User: The target is a DUF4440 domain-containing protein from Paracoccus.

Target sequence: MSDELWRLEQMWWTGGVAEALRHMAPNCIMVFPTAVLQGTEIAQSLSGVPRWDDLTMTDRRTAESDDVVVLSYRAEARRGSERPHRVRCSSCWVRLGGWRLICHQQTPV

Starting binder: MTLEEELAQAEEYAEIAKEYRKKMLRARKEEVKLRGGDEESVNKKYEKSINTAKSNRKELKAEARRLRAEIAA

Predicted structure:
């Protein structure tokens, strides 16, 4: 269970847009330092920039309760020649048949 | 979620990518007009968003085709 969710988290950063959105709850909320996005606003934001090429996740922690798993980690993500993106993250996954991301937050480091 | 619901969702997301690209193309055209035709600088500013939205729409339409085939099977 834990390994599957860490794989899905990786996929949500670096995978294709169709696969990422298939594993997102339609009412998912994402919190960034500059904006809060929900649902279709998230889908729209994915058209603004390419997918991440690489992601390294360290300082991993999980909190589980029945059909809910929260992941916490430090991310370092790279894309093209851009400076690395470094944030601390939490993600909430819910099981509704399959796992779907319902919340994600990035805190600057 | 049913296959039909997944298909509708993929089609909605493809439409979102299409509309976002249209918005960026319009913003580019307007900015070229305001800056007296410094088109290359303005084109470079919008290039990433326009290309990503096009690629996203293509991928989402391919997903919809896959789902339609799966429903028909």

All structures and binding changes here are computed predictions, not laboratory measurements.

The first step makes binder replacements S49V and A53L. S49 hydrogen-bonds to the backbone of target G48, and A53 grazes target S47. What happens?

Model: The modelled interaction gets much weaker. V49 rests on G48 without the hydrogen bond, L53 lies against S47 and G48, and binder Y20 and T52 leave S47. Leucine may crowd this spot, though either replacement could be responsible. The starting design remains the template.

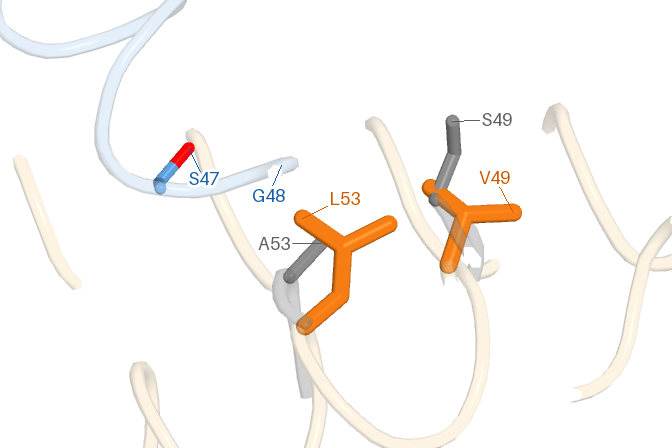
Binder A53L and S49V beside target S47 and G48, with old side chains gray, new ones orange and target residues blue. Dashes in these pictures mark polar contacts in a single prediction; the text follows the consensus of the predictions, so the two can differ.

User: What about M1A with A17V? Binder M1 lies against target R100, and A17 only brushes target S47.

Model: This pair strengthens the modelled interaction and becomes the template. V17 sits against S47, while A1 largely withdraws and binder Q9 hydrogen-bonds to R100. Valine plausibly fills spare room, but the two effects cannot be separated.

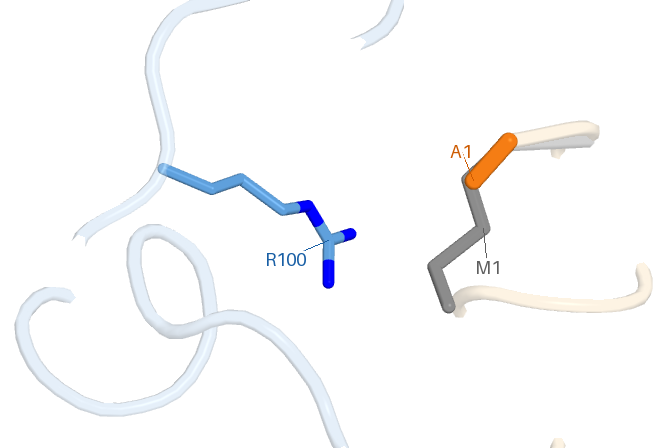
Binder M1A near target R100.

User: Next come Q9P and E59W. Binder Q9 bonds to target R100, while E59 touches target G16 and V17 and hydrogen-bonds to the backbone of V17 and A18.

Model: The modelled interaction is far weaker, with no reliable binding arrangement, so both are dropped. Proline tends to disrupt helices, and tryptophan cannot accept hydrogen bonds as glutamate does. Either could suffice.

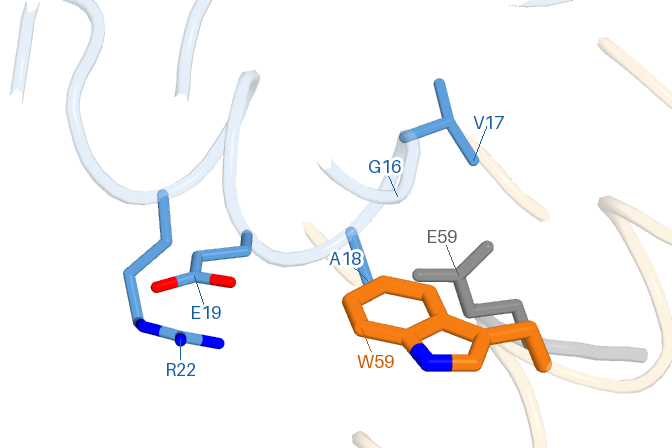
Binder E59W laid onto the template's pose, beside target G16, V17 and A18.

User: And A1E with L60I? Binder A1 hardly reaches target L96 and R100, and L60 rests on target V17 and A18.

Model: The modelled interaction is essentially unchanged, so the template stays. E1 forms a salt bridge with R100 and I60 keeps leucine's partners, but binder E59 loses its bond to A18. A salt bridge at a flexible chain end may be worth little.

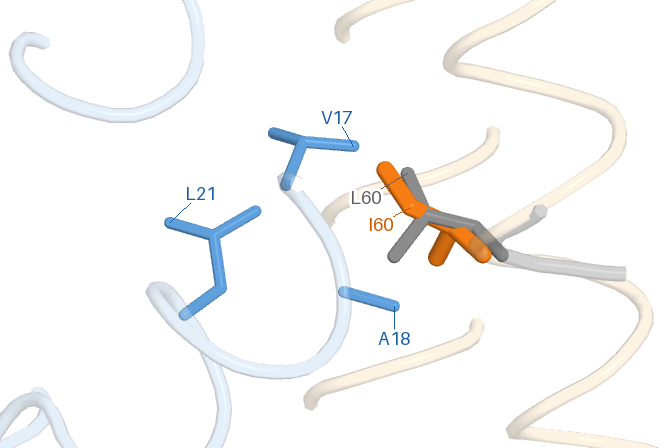
Binder L60I against target V17, A18 and L21.

User: How do E6K and I16M fare? Binder E6 skims target R100, and I16 nestles against target T40, A43 and Q44.

Model: They weaken the modelled interaction and are discarded. K6 puts a positive charge near R100, binder Q9 loses its bond there, and M16 misses A43. Repulsion and a looser fit could both contribute.

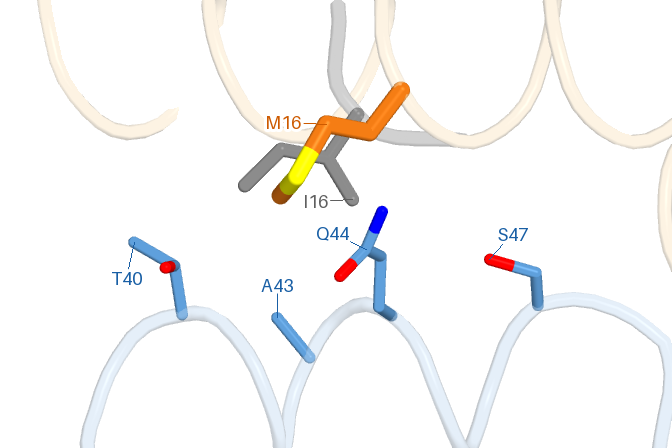
Binder I16M beside target T40, A43 and Q44.

User: Now I16Q and E59D, changing the binder's contact with target T40, A43 and Q44 and its bonds to the backbone of target V17 and A18?

Model: The modelled interaction comes out weaker, and neither is kept. The shorter D59 preserves those bonds, though it rests on A18 instead of G16 and V17. Q16 retains only Q44, suggesting that a polar side chain covers this patch poorly.

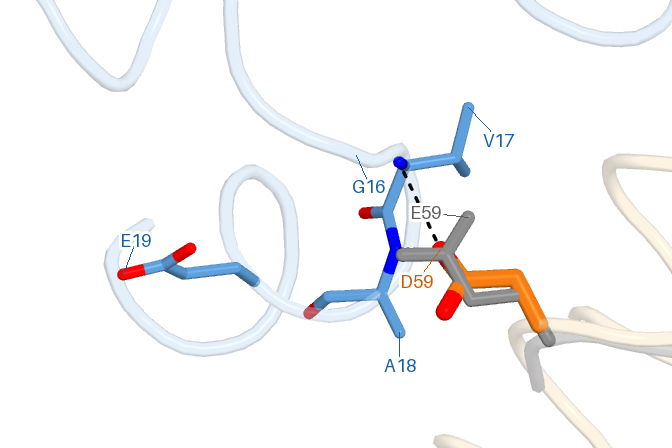
Binder D59, from E59D, beside target G16, V17 and A18.

User: Suppose I16Q, at that same patch, comes with K48L. Binder K48 leans on target P50.

Model: Again the modelled interaction weakens, leaving the template in place. L48 still meets P50, whereas Q16 gives up T40 and A43. That recurring loss makes glutamine the likelier cause.

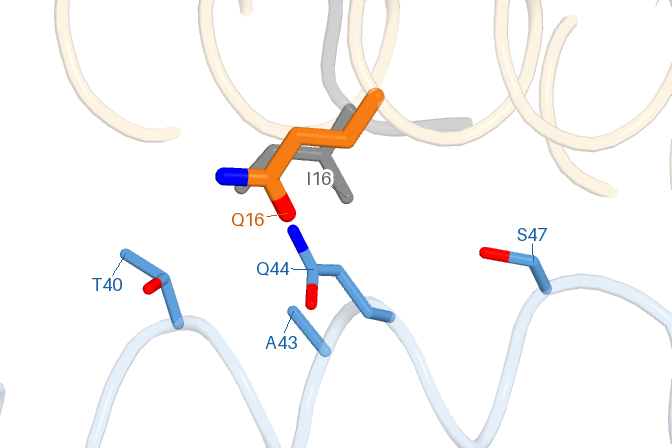
Binder I16Q beside target T40, A43 and Q44.

User: What of K23S with L60I? Binder K23 has no lasting target contact, and L60 covers target V17 and A18.

Model: The result is a weaker modelled interaction, and the pair is set aside. The binder docks differently: S23 hydrogen-bonds to target R100 and the backbone of L21, while I60 loses steady contact. L60I kept its contacts earlier, so K23S may drive the shift.

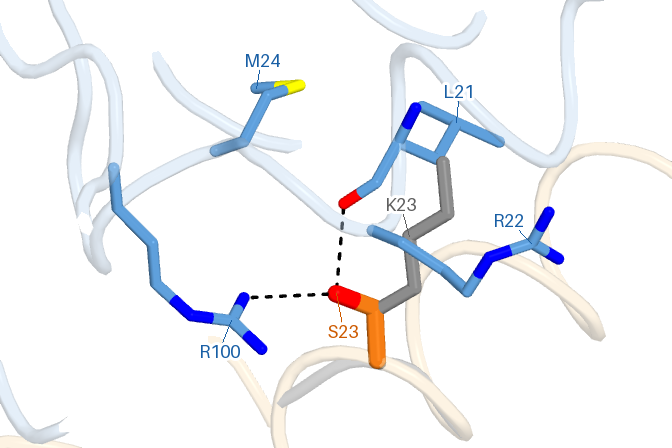
Binder K23S near target L21 and R100, with the old binder laid onto the new pose.

User: Then K23N and N56M? Binder K23 makes no regular contact, while N56 touches target V17 and hydrogen-bonds to the backbone of target L46 and S47.

Model: The modelled interaction weakens sharply and no dependable pose emerges, so the template stands. Methionine lacks the amide that makes those bonds, a likely explanation, although K23N may contribute.

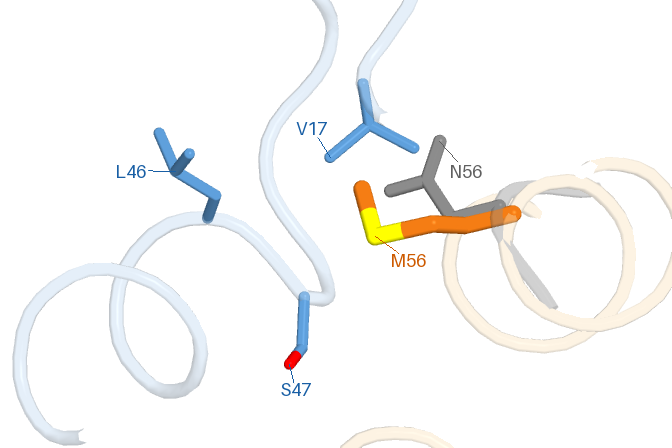
Binder N56M laid onto the template's pose, beside target V17, L46 and S47.

User: Consider Y13E with I16Q. Binder Y13 lies on target L21 and A43, next to I16 on T40, A43 and Q44.

Model: Here the modelled interaction is weaker, and both are left behind. E13 keeps only L21, and Q16 scarcely reaches Q44. Two polar replacements probably leave this partly hydrophobic surface poorly covered.

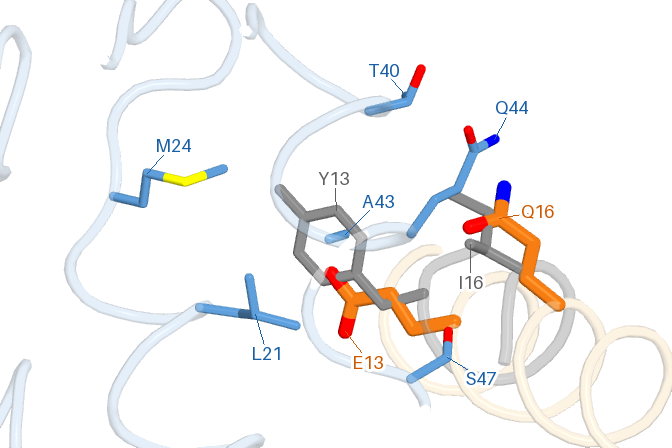
Binder I16Q and Y13E near target L21, T40, A43 and Q44.

User: What about I16V and S49L? Binder I16 touches target T40, A43 and Q44, and S49 now only grazes target G48.

Model: The modelled interaction holds about level, as does the choice of template. V16 keeps all of isoleucine's partners, and L49 settles on G48. A compact, branched hydrophobic residue seems to suit position 16. Tolerance of L49 also points toward A53L in the first step, though the template differed then.

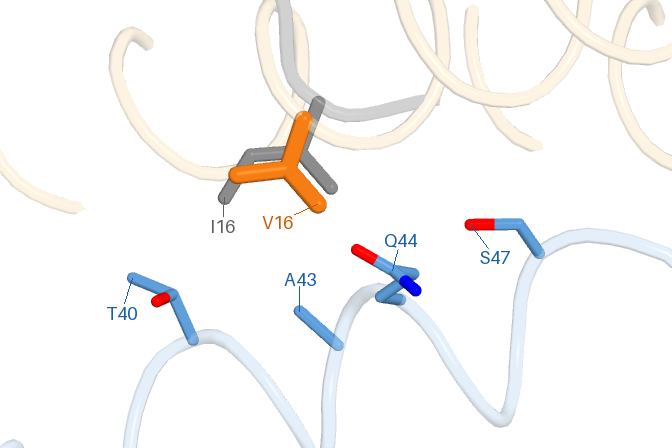
Binder I16V against target T40, A43 and Q44.

User: Next are Q9R and I71L. Binder Q9 hydrogen-bonds to target R100, and I71 has no persistent contact.

Model: The modelled interaction gets stronger, making this the new template. R9 lies against target P26, while L71 stays off the interface. Arginine's long side chain may gain enough on the proline ring to offset its like charge near R100, but neither replacement is isolated.

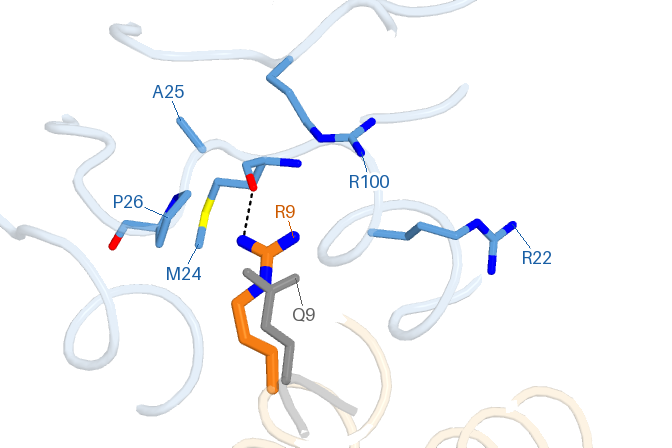
Binder Q9R near target P26 and R100.

User: And E12R with Y13H? Binder E12 brushes target T40, and Y13 covers target L21 and A43.

Model: Little changes in the modelled interaction, so neither is adopted. R12 remains peripheral and H13 keeps both partners, although a backbone hydrogen bond between binder A53 and target S47 disappears. A smaller aromatic ring apparently serves at 13.

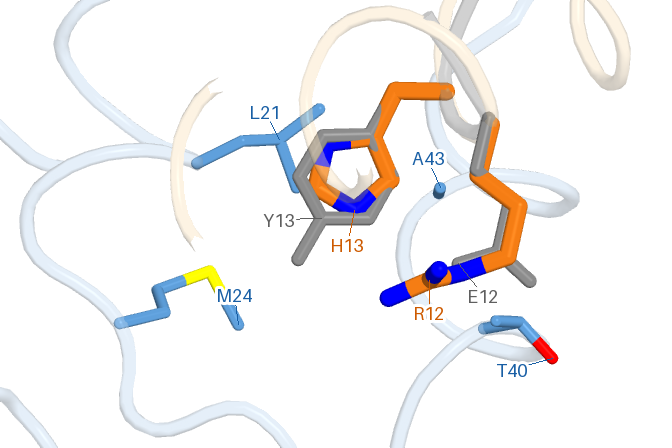
Binder Y13H and E12R beside target L21, T40 and A43.

User: How about I16Q with T52Q? Binder I16 meets target T40, A43 and Q44, and T52 rests on target G48 and V49.

Model: A weaker modelled interaction follows, and the template is retained. Q52 keeps its partners and adds P50, but Q16 again holds only Q44. Every pairing with I16Q has lost ground, which implicates it.

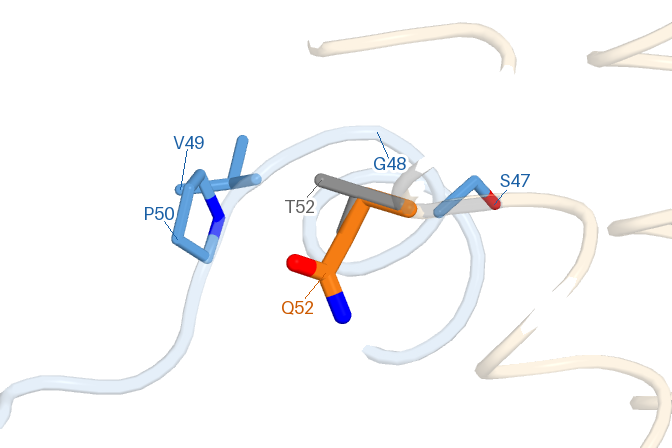
Binder T52Q beside target G48, V49 and P50.

User: What do E12Y and V17L do? Binder E12 hardly touches target T40, and binder V17 sits against target S47.

Model: They leave the modelled interaction far weaker, without a trustworthy pose, and are dropped. With no contacts to inspect, the cause is unclear.

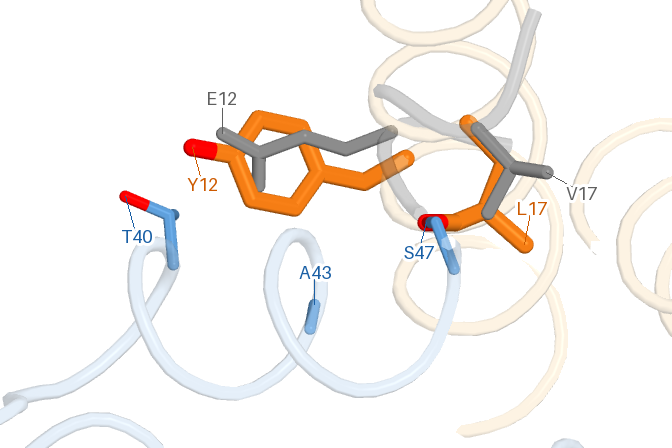
Binder V17L and E12Y near target T40, A43 and S47.

User: And V17Y with K48R, where binder V17 meets target S47 and K48 meets target P50?

Model: The modelled interaction stays about the same, and the template with it. Y17 touches target V17, A43 and S47 and bonds to A43's backbone. R48 keeps P50 and forms a salt bridge with target E82, but nears the positive R79. Losses may offset these gains: binder I16 leaves T40 and A43, and N56 loses its bond to S47. Since tyrosine is accommodated, size alone seems not to explain the previous step.

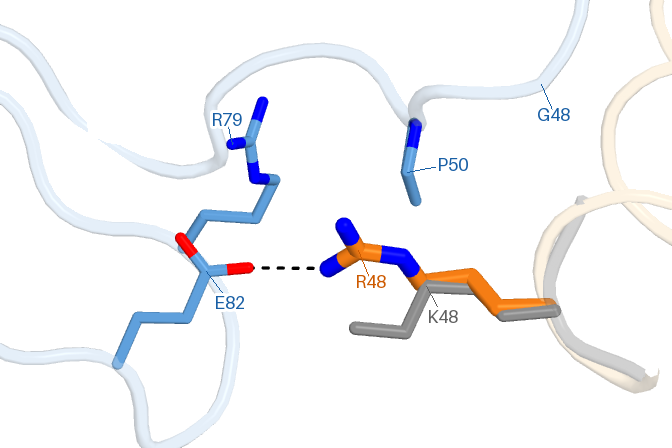
Binder K48R near target P50, R79 and E82.

User: Which design is best overall?

Model: The one carrying M1A, Q9R, A17V and I71L, with a confidently predicted interface and a stronger modelled interaction than the start: ATLEEELARAEEYAEIVKEYRKKMLRARKEEVKLRGGDEESVNKKYEKSINTAKSNRKELKAEARRLRAELAA

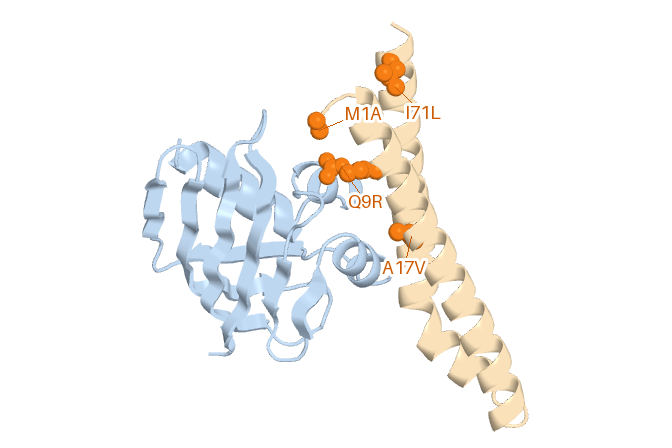
The final complex, with the target pale blue, the binder pale orange and side chains that differ from the start as orange spheres.

User: What does this target want from a binder?

Model: The predictions favor two helices covering the target's 16–22 and 40–50 stretches, though paired replacements make each preference an inference.

On the first helix, they favor an aromatic ring at 13 over target L21 and A43, and isoleucine or valine at 16 over T40, A43 and Q44. Valine at 17 suits target S47, and binder Y20 covers S47 and G48. Arginine at 9 reaches target P26, while binder E6 pairs with R100.

On the second, they favor a small residue at 53, asparagine at 56 bonding to the backbone of target L46 and S47, and glutamate at 59 bonding to that of target V17 and A18. Binder L60 adds hydrophobic cover there, and E63 pairs with target R22.

They argue against glutamine at 16 and, less firmly, methionine there, lysine at 6, helix-breaking proline at 9, changes at 23, bulk at 53, and hydrophobic replacements at 56 or 59. Extra contacts alone often bring no predicted gain.